# Side-chain changes in a minibinder against Enterococcus faecalis lysozyme

Target, lysozyme from Enterococcus faecalis: MEFYLLAMVTLQMKNIRLNQEWSLQRARLLQILRDDLNEHAALISKLLTIKATQNQFDALVSFSHSKGLGFLPSSDIMHFTNNKEFNSAAREMKLYVYDIGSIKLPKLVERRNAETALYLEGASGNEGNNKSRTYWF

Starting binder, 64 residues: SEERQDLIAIMILLMKYLKRYRDNPEIAKEIKEILKEIFKQLSKLDPDSEEYKVIKEAVEEALS

Modelled complex:
């Protein structure tokens, strides 16, 4: 199974040329990311008490990767998801757009928009599938 | 530019994993080598942007 975040990072790396060793370094970096995402996926699977769509699952895994393994357990995001309050969950996800130093990063805003669009597409079917270029933290 | 933004995204990912794998010297060394090369490429593209200056400071701290 190919994670959404892994596919997007792979695309971002496609046009980068660092040195002669980059192809091998990229492959090792992508394997590290895949292993990390498997850890987050296992966590999300245990937290879900409903049958989430694949899009919802992938969005939650991407968000969990961004915030760390300790964030989603006990979160309002998982509470809303498990109660099928998907619009509330997505709204909550969009609030997390700053890092250490209290700087709101435009790239993090873009990532949250892509994650919530993916999440809601599986839940409602009303969200557009048009994606502008997305930059992943 | 797209190239610059792609490099920044990869650097941020690498900084996350450098912190996570700090106690694994083989992985940490490889991550640091990639970070240094990406940082060199970024300095050629837009060395005066505020985004680059913020990232430069964070990368230097992570590499220290």

The site combines target helices, carrying M13, Q25, R28, L29, I32, L33, D36, E39 and K107, with loop residues such as I16 and L18. The binder initially meets it through the first two of its three helices. All structures and effects described here come from computational predictions assessed at the interface, and none is measured. Each variant is built on, and compared with, the best design so far, called the parent.

## I12->M

Changing I12->M in binder helix 1 leaves predicted affinity about level. Isoleucine has no consistent partner on the target, whereas the longer methionine reaches target F137. The new contact brings no evident benefit, and the starting design remains the parent.

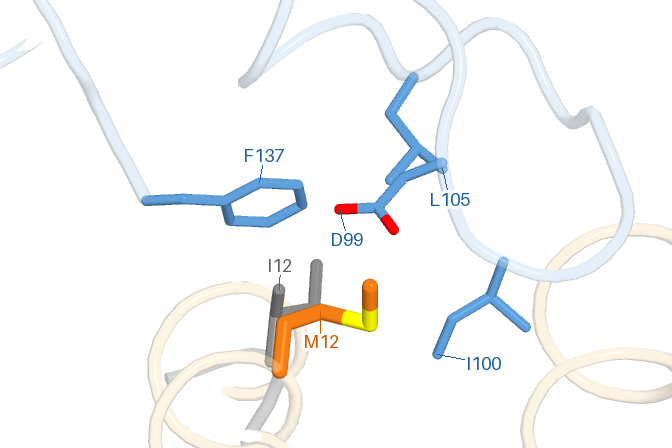
I12->M near target I100, L105 and F137, with the old side chain gray, the new one orange and target residues blue. Here and below, any dashes link polar atoms that lie close in one sampled model; the text follows the consensus of the predictions, so the two can differ.

## E37->L

In helix 2, E37->L is predicted to make little difference to binding. The glutamate rests against target L18, while leucine lies against target E21 and W22. Neighboring binder I38 also moves from target L18 to W22. This looks like an even exchange of contacts, and E37 stays.

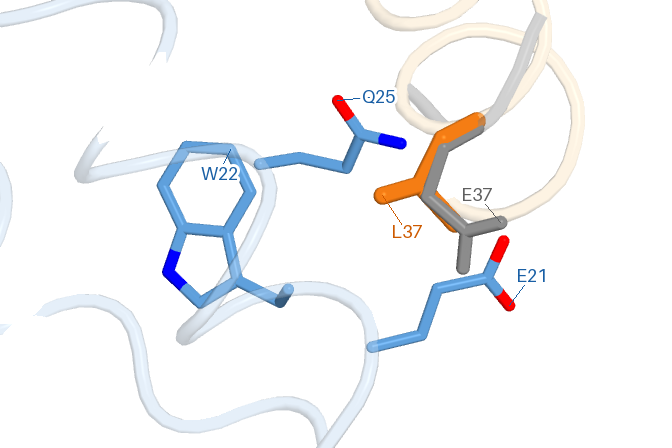
E37->L near target E21, W22 and Q25, with the old binder overlaid on the new pose.

## I10->T

Predicted affinity rises sharply with I10->T in helix 1. Threonine preserves isoleucine's packing against target M13 and I16, and its hydroxyl adds a hydrogen bond to target Q12. Nearby, binder E2 gains a salt bridge to target R133, and binder Q5 a hydrogen bond to target K107. The gain may therefore reflect better seating of this whole end of the helix. This variant becomes the parent.

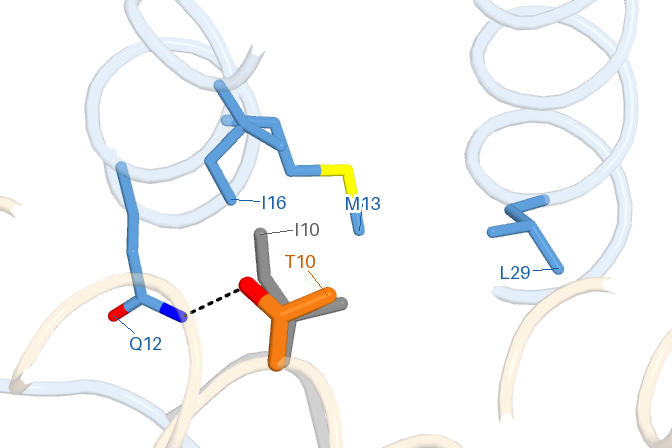
I10->T with target Q12, M13, I16 and L29.

## Y17->N/E30->L

The pair Y17->N/E30->L is predicted to impair binding severely. In helix 1, tyrosine packs against target I32, L33 and D36 and hydrogen-bonds to D36 and H65; the small, polar asparagine only grazes the target. In helix 2, leucine gives up glutamate's salt bridge to target R28 and contacts Q25 and L29 instead. The pose shifts. Either loss could be responsible, and neither change is kept.

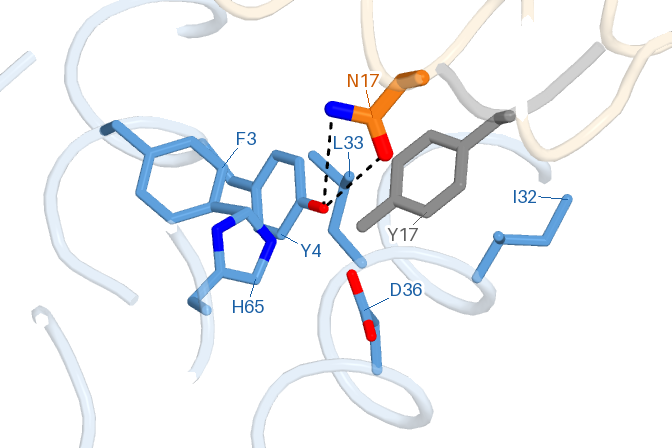
Y17->N with target F3, Y4, I32, L33, D36 and H65.

## Y17->I/I38->F

Together, Y17->I/I38->F are predicted to improve binding. Isoleucine at binder position 17 forfeits the tyrosine hydrogen bonds but retains nonpolar contact with target L33. At position 38, where isoleucine meets only target L18, phenylalanine spans I16, L18 and W22, a greasy patch well suited to a broad ring. Binder K16 also gains a hydrogen bond to the backbone of target S66. The credit cannot be divided between the changes, and both enter the parent.

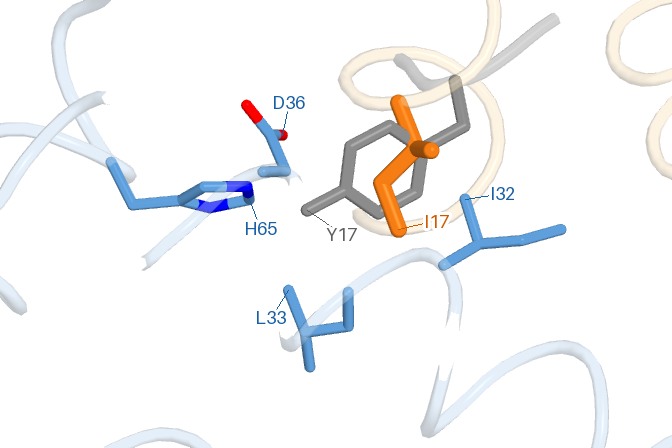
Y17->I with target I32, L33, D36 and H65.

## E2->M/L13->Y

With E2->M/L13->Y, both in helix 1, predicted affinity falls steeply. Methionine cannot maintain glutamate's salt bridge to target R133 and lies against K107. Leucine at position 13 contacts target V9 and F137, whereas tyrosine leaves V9 and meets L5, H65 and F137. The pose moves, and binder D6 also loses its bridge to target R133. The larger ring may displace the helix, although the lost charge could matter too. The parent is retained.

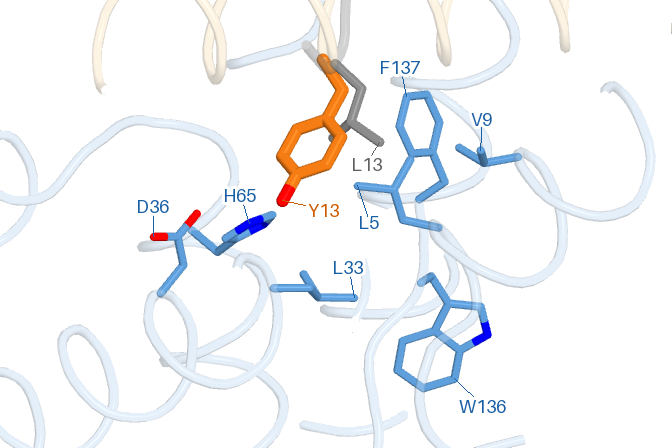
L13->Y among target L5, V9, L33, H65 and F137.

## D6->N/T10->I

Predicted affinity rises with D6->N/T10->I, which restores the original residue at binder position 10. Aspartate packs against target Q12 and I16 and pairs with R133; neutral asparagine just brushes Q12 and K107. Isoleucine lacks threonine's hydrogen bond but packs against target Q12 and M13. Helix 1 gains contacts with target P106, K107 and L33 while releasing R133 and Y135.

Threonine's earlier advantage thus seems to depend on its surroundings, which now differ at binder positions 6, 17 and 38. Both changes are carried forward.

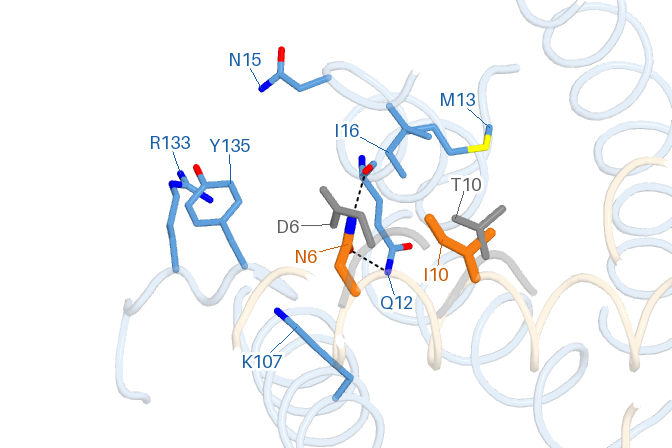
D6->N/T10->I with target Q12, M13, I16, K107 and R133.

## L13->I/R20->K

The helix 1 changes L13->I/R20->K are predicted to impair binding. Leucine bridges target V9 and L33, but isoleucine, which branches closer to the backbone, reaches only V9. Lysine preserves arginine's salt bridge to target E39 and adds one to D36. With the charge pairing intact, poorer packing at position 13 is a plausible cause, though it is not tested alone. The parent stands.

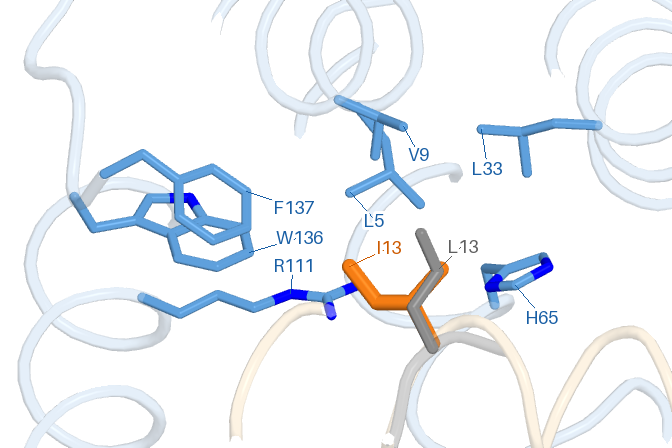
L13->I among target L5, V9, L33 and F137.

## E51->V

On its own, E51->V in helix 3 produces a large fall in predicted affinity. Both side chains contact target I103, and the one loss elsewhere is between binder I34 and target L29. These contacts do not account for so large an effect. E51 is retained.

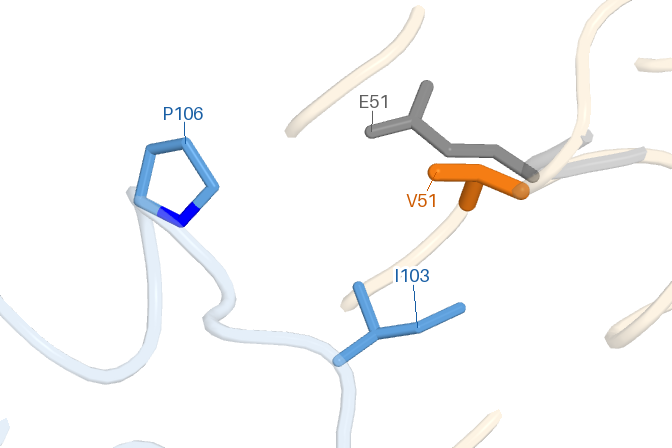
E51->V beside target I103 and P106.

## I27->D/V54->F

Predicted binding is greatly impaired by I27->D/V54->F. In the parent, I27 of helix 2 rests on target I32, and V54 of helix 3 fits against target I100 and I103. The variant has no reliably predicted arrangement, so its contacts cannot be read. A charge facing a nonpolar residue and a ring replacing a compact valine are both conceivable problems. Neither change is adopted.

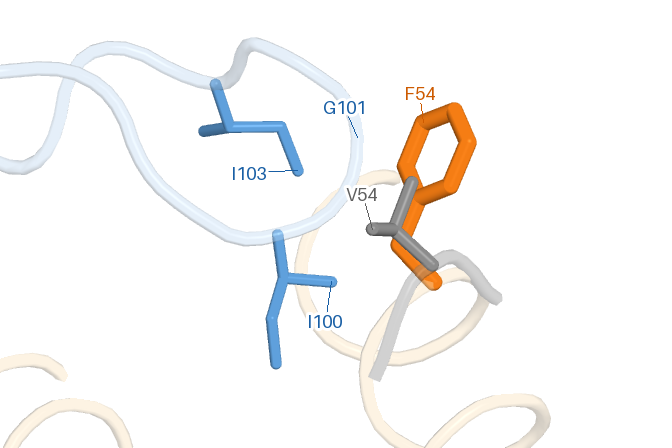
V54->F near target I100, G101 and I103.

## E33->Y/I55->T

Predicted affinity holds roughly steady with E33->Y/I55->T. In helix 2, tyrosine packs against target Q25, which glutamate hardly reaches. In helix 3, threonine gives up most of isoleucine's contact with target I100, while binder A58 moves against that residue. The effects may cancel, or both may be small. The parent is unchanged.

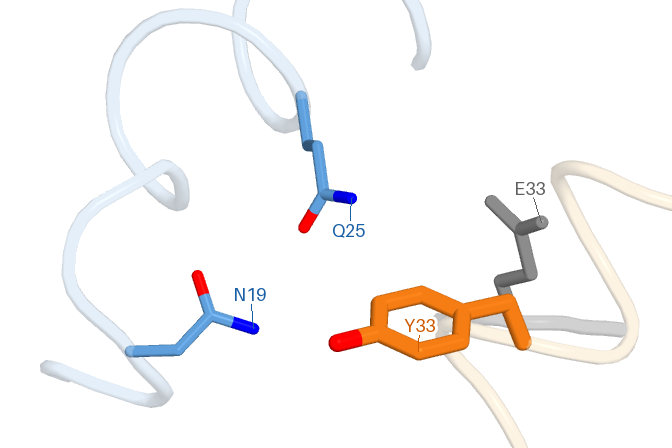
E33->Y beside target N19 and Q25.

## E2->D

Shortening the acid with E2->D has no appreciable effect on predicted binding. Glutamate and aspartate both form a salt bridge to target K107, suggesting that this end of helix 1 accommodates either length. E2 stays.

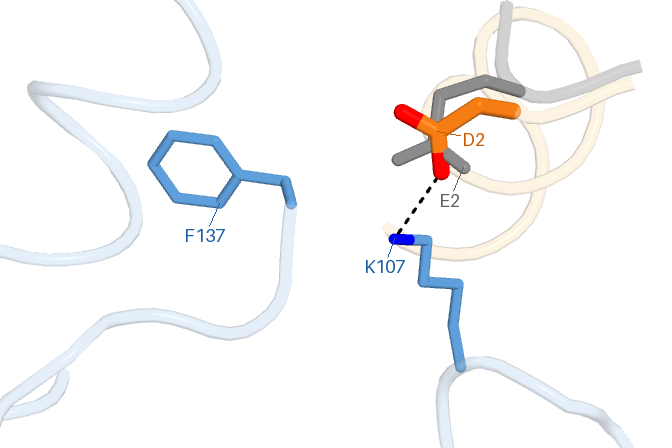
E2->D with target K107 and F137.

## F38->A/A58->K

Combining F38->A/A58->K is predicted to impair binding heavily. Alanine retains contact with target L18 but cannot reach I16 and W22 as the ring does. In helix 3, lysine lies against target I100, which the original alanine scarcely touches. Uncovering the hydrophobic patch probably costs affinity, and placing a charge beside I100 may add to the loss. The variant is set aside.

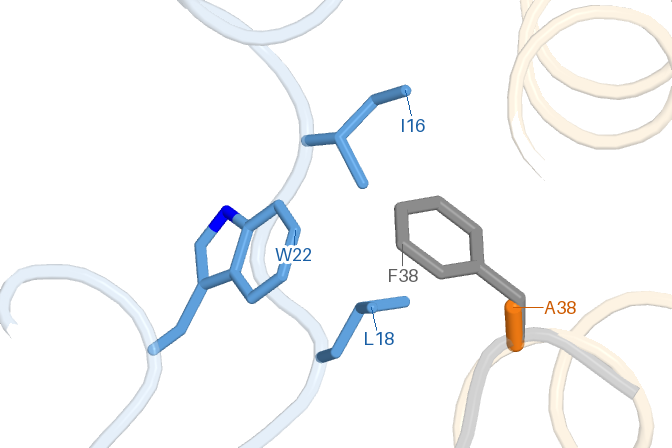
F38->A with target I16, L18 and W22.

## I27->Y/F38->V

Predicted affinity falls with I27->Y/F38->V in helix 2. Tyrosine keeps isoleucine's contact with target I32 and adds a hydrogen bond to D35. Valine, like alanine, reaches target L18 but loses I16 and W22. The recurring loss supports a role for the large ring at position 38, although each replacement comes with a second change. The parent keeps I27 and F38.

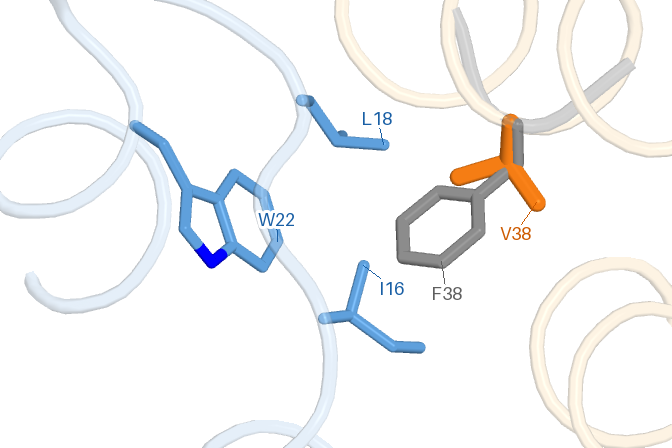
F38->V with target I16, L18 and W22.

## Y21->N

In helix 1, Y21->N leaves predicted binding essentially as it is. Tyrosine packs against target I32 and D36 and hydrogen-bonds to the D36 backbone. Asparagine drops the packing but still hydrogen-bonds to D36, so a polar link may suffice here. Binder L13 also loses target L33, which cautions against blaming that contact alone for the L13->I/R20->K result. Y21 is retained.

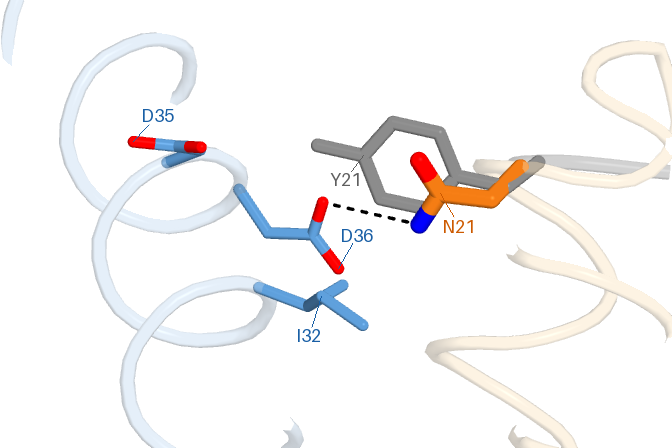
Y21->N near target I32, D35 and D36.

## Q5->L/E37->Q

A large drop in predicted affinity follows Q5->L/E37->Q. Leucine contacts target P106 and K107 just as glutamine does, and the new glutamine at position 37 still meets target L18. Elsewhere, binder I10, I34 and I55 lose target M13, Q25 and I100, respectively. This scattered loosening may contribute, but the changed residues' own contacts offer no explanation. Neither change is kept.

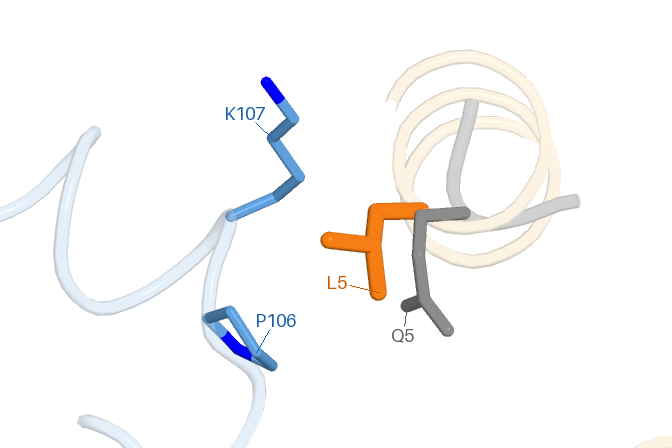
Q5->L beside target P106 and K107.

## The best design

The best design is the parent established by D6->N/T10->I. It differs from the start by D6->N/Y17->I/I38->F, has much higher predicted affinity, and forms a confidently modelled interface involving all three helices.

Final binder: SEERQNLIAIMILLMKILKRYRDNPEIAKEIKEILKEFFKQLSKLDPDSEEYKVIKEAVEEALS

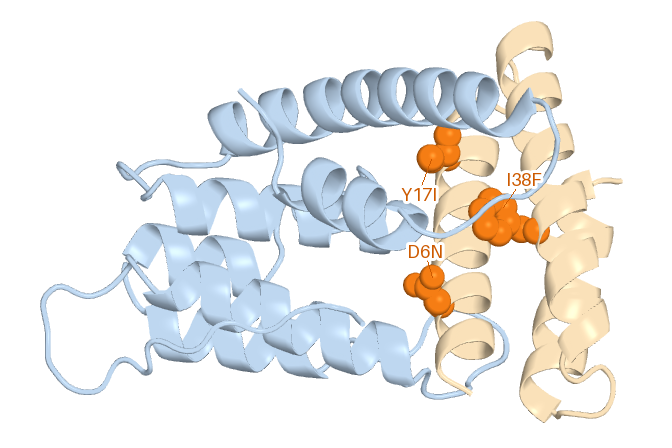
The final complex, with the target pale blue, the binder pale orange and side chains that differ from the start as orange spheres.

## What the predictions favor for this target

The predictions favor a nonpolar core with polar contacts around it. Binder F38 supplies a large ring across target I16, L18 and W22. Aliphatic side chains fill out the core: binder L13 against target V9 and L33, I17 against L33, L14 and I34 against L29, and I27 against I32. On helix 3, compact V54 meets target I100 and I103. Binder position 10, facing target Q12 and M13, suits threonine or isoleucine depending on context, with isoleucine favored alongside N6.

Around this core, the model pairs an acid at binder position 2 with target K107, binder E30 with target R28, and the basic binder residues K16 and R20 with target D99 and E39. Binder position 21 hydrogen-bonds to target D36 as either tyrosine or asparagine.

The clearest single change to avoid is E51->V, although the reason is unresolved. Paired changes also argue, less directly, against shrinking F38, replacing L13 or Q5, placing asparagine at 17, putting a charge at 27 or 58, and enlarging V54. An added contact or hydrogen bond does not by itself mean higher predicted affinity.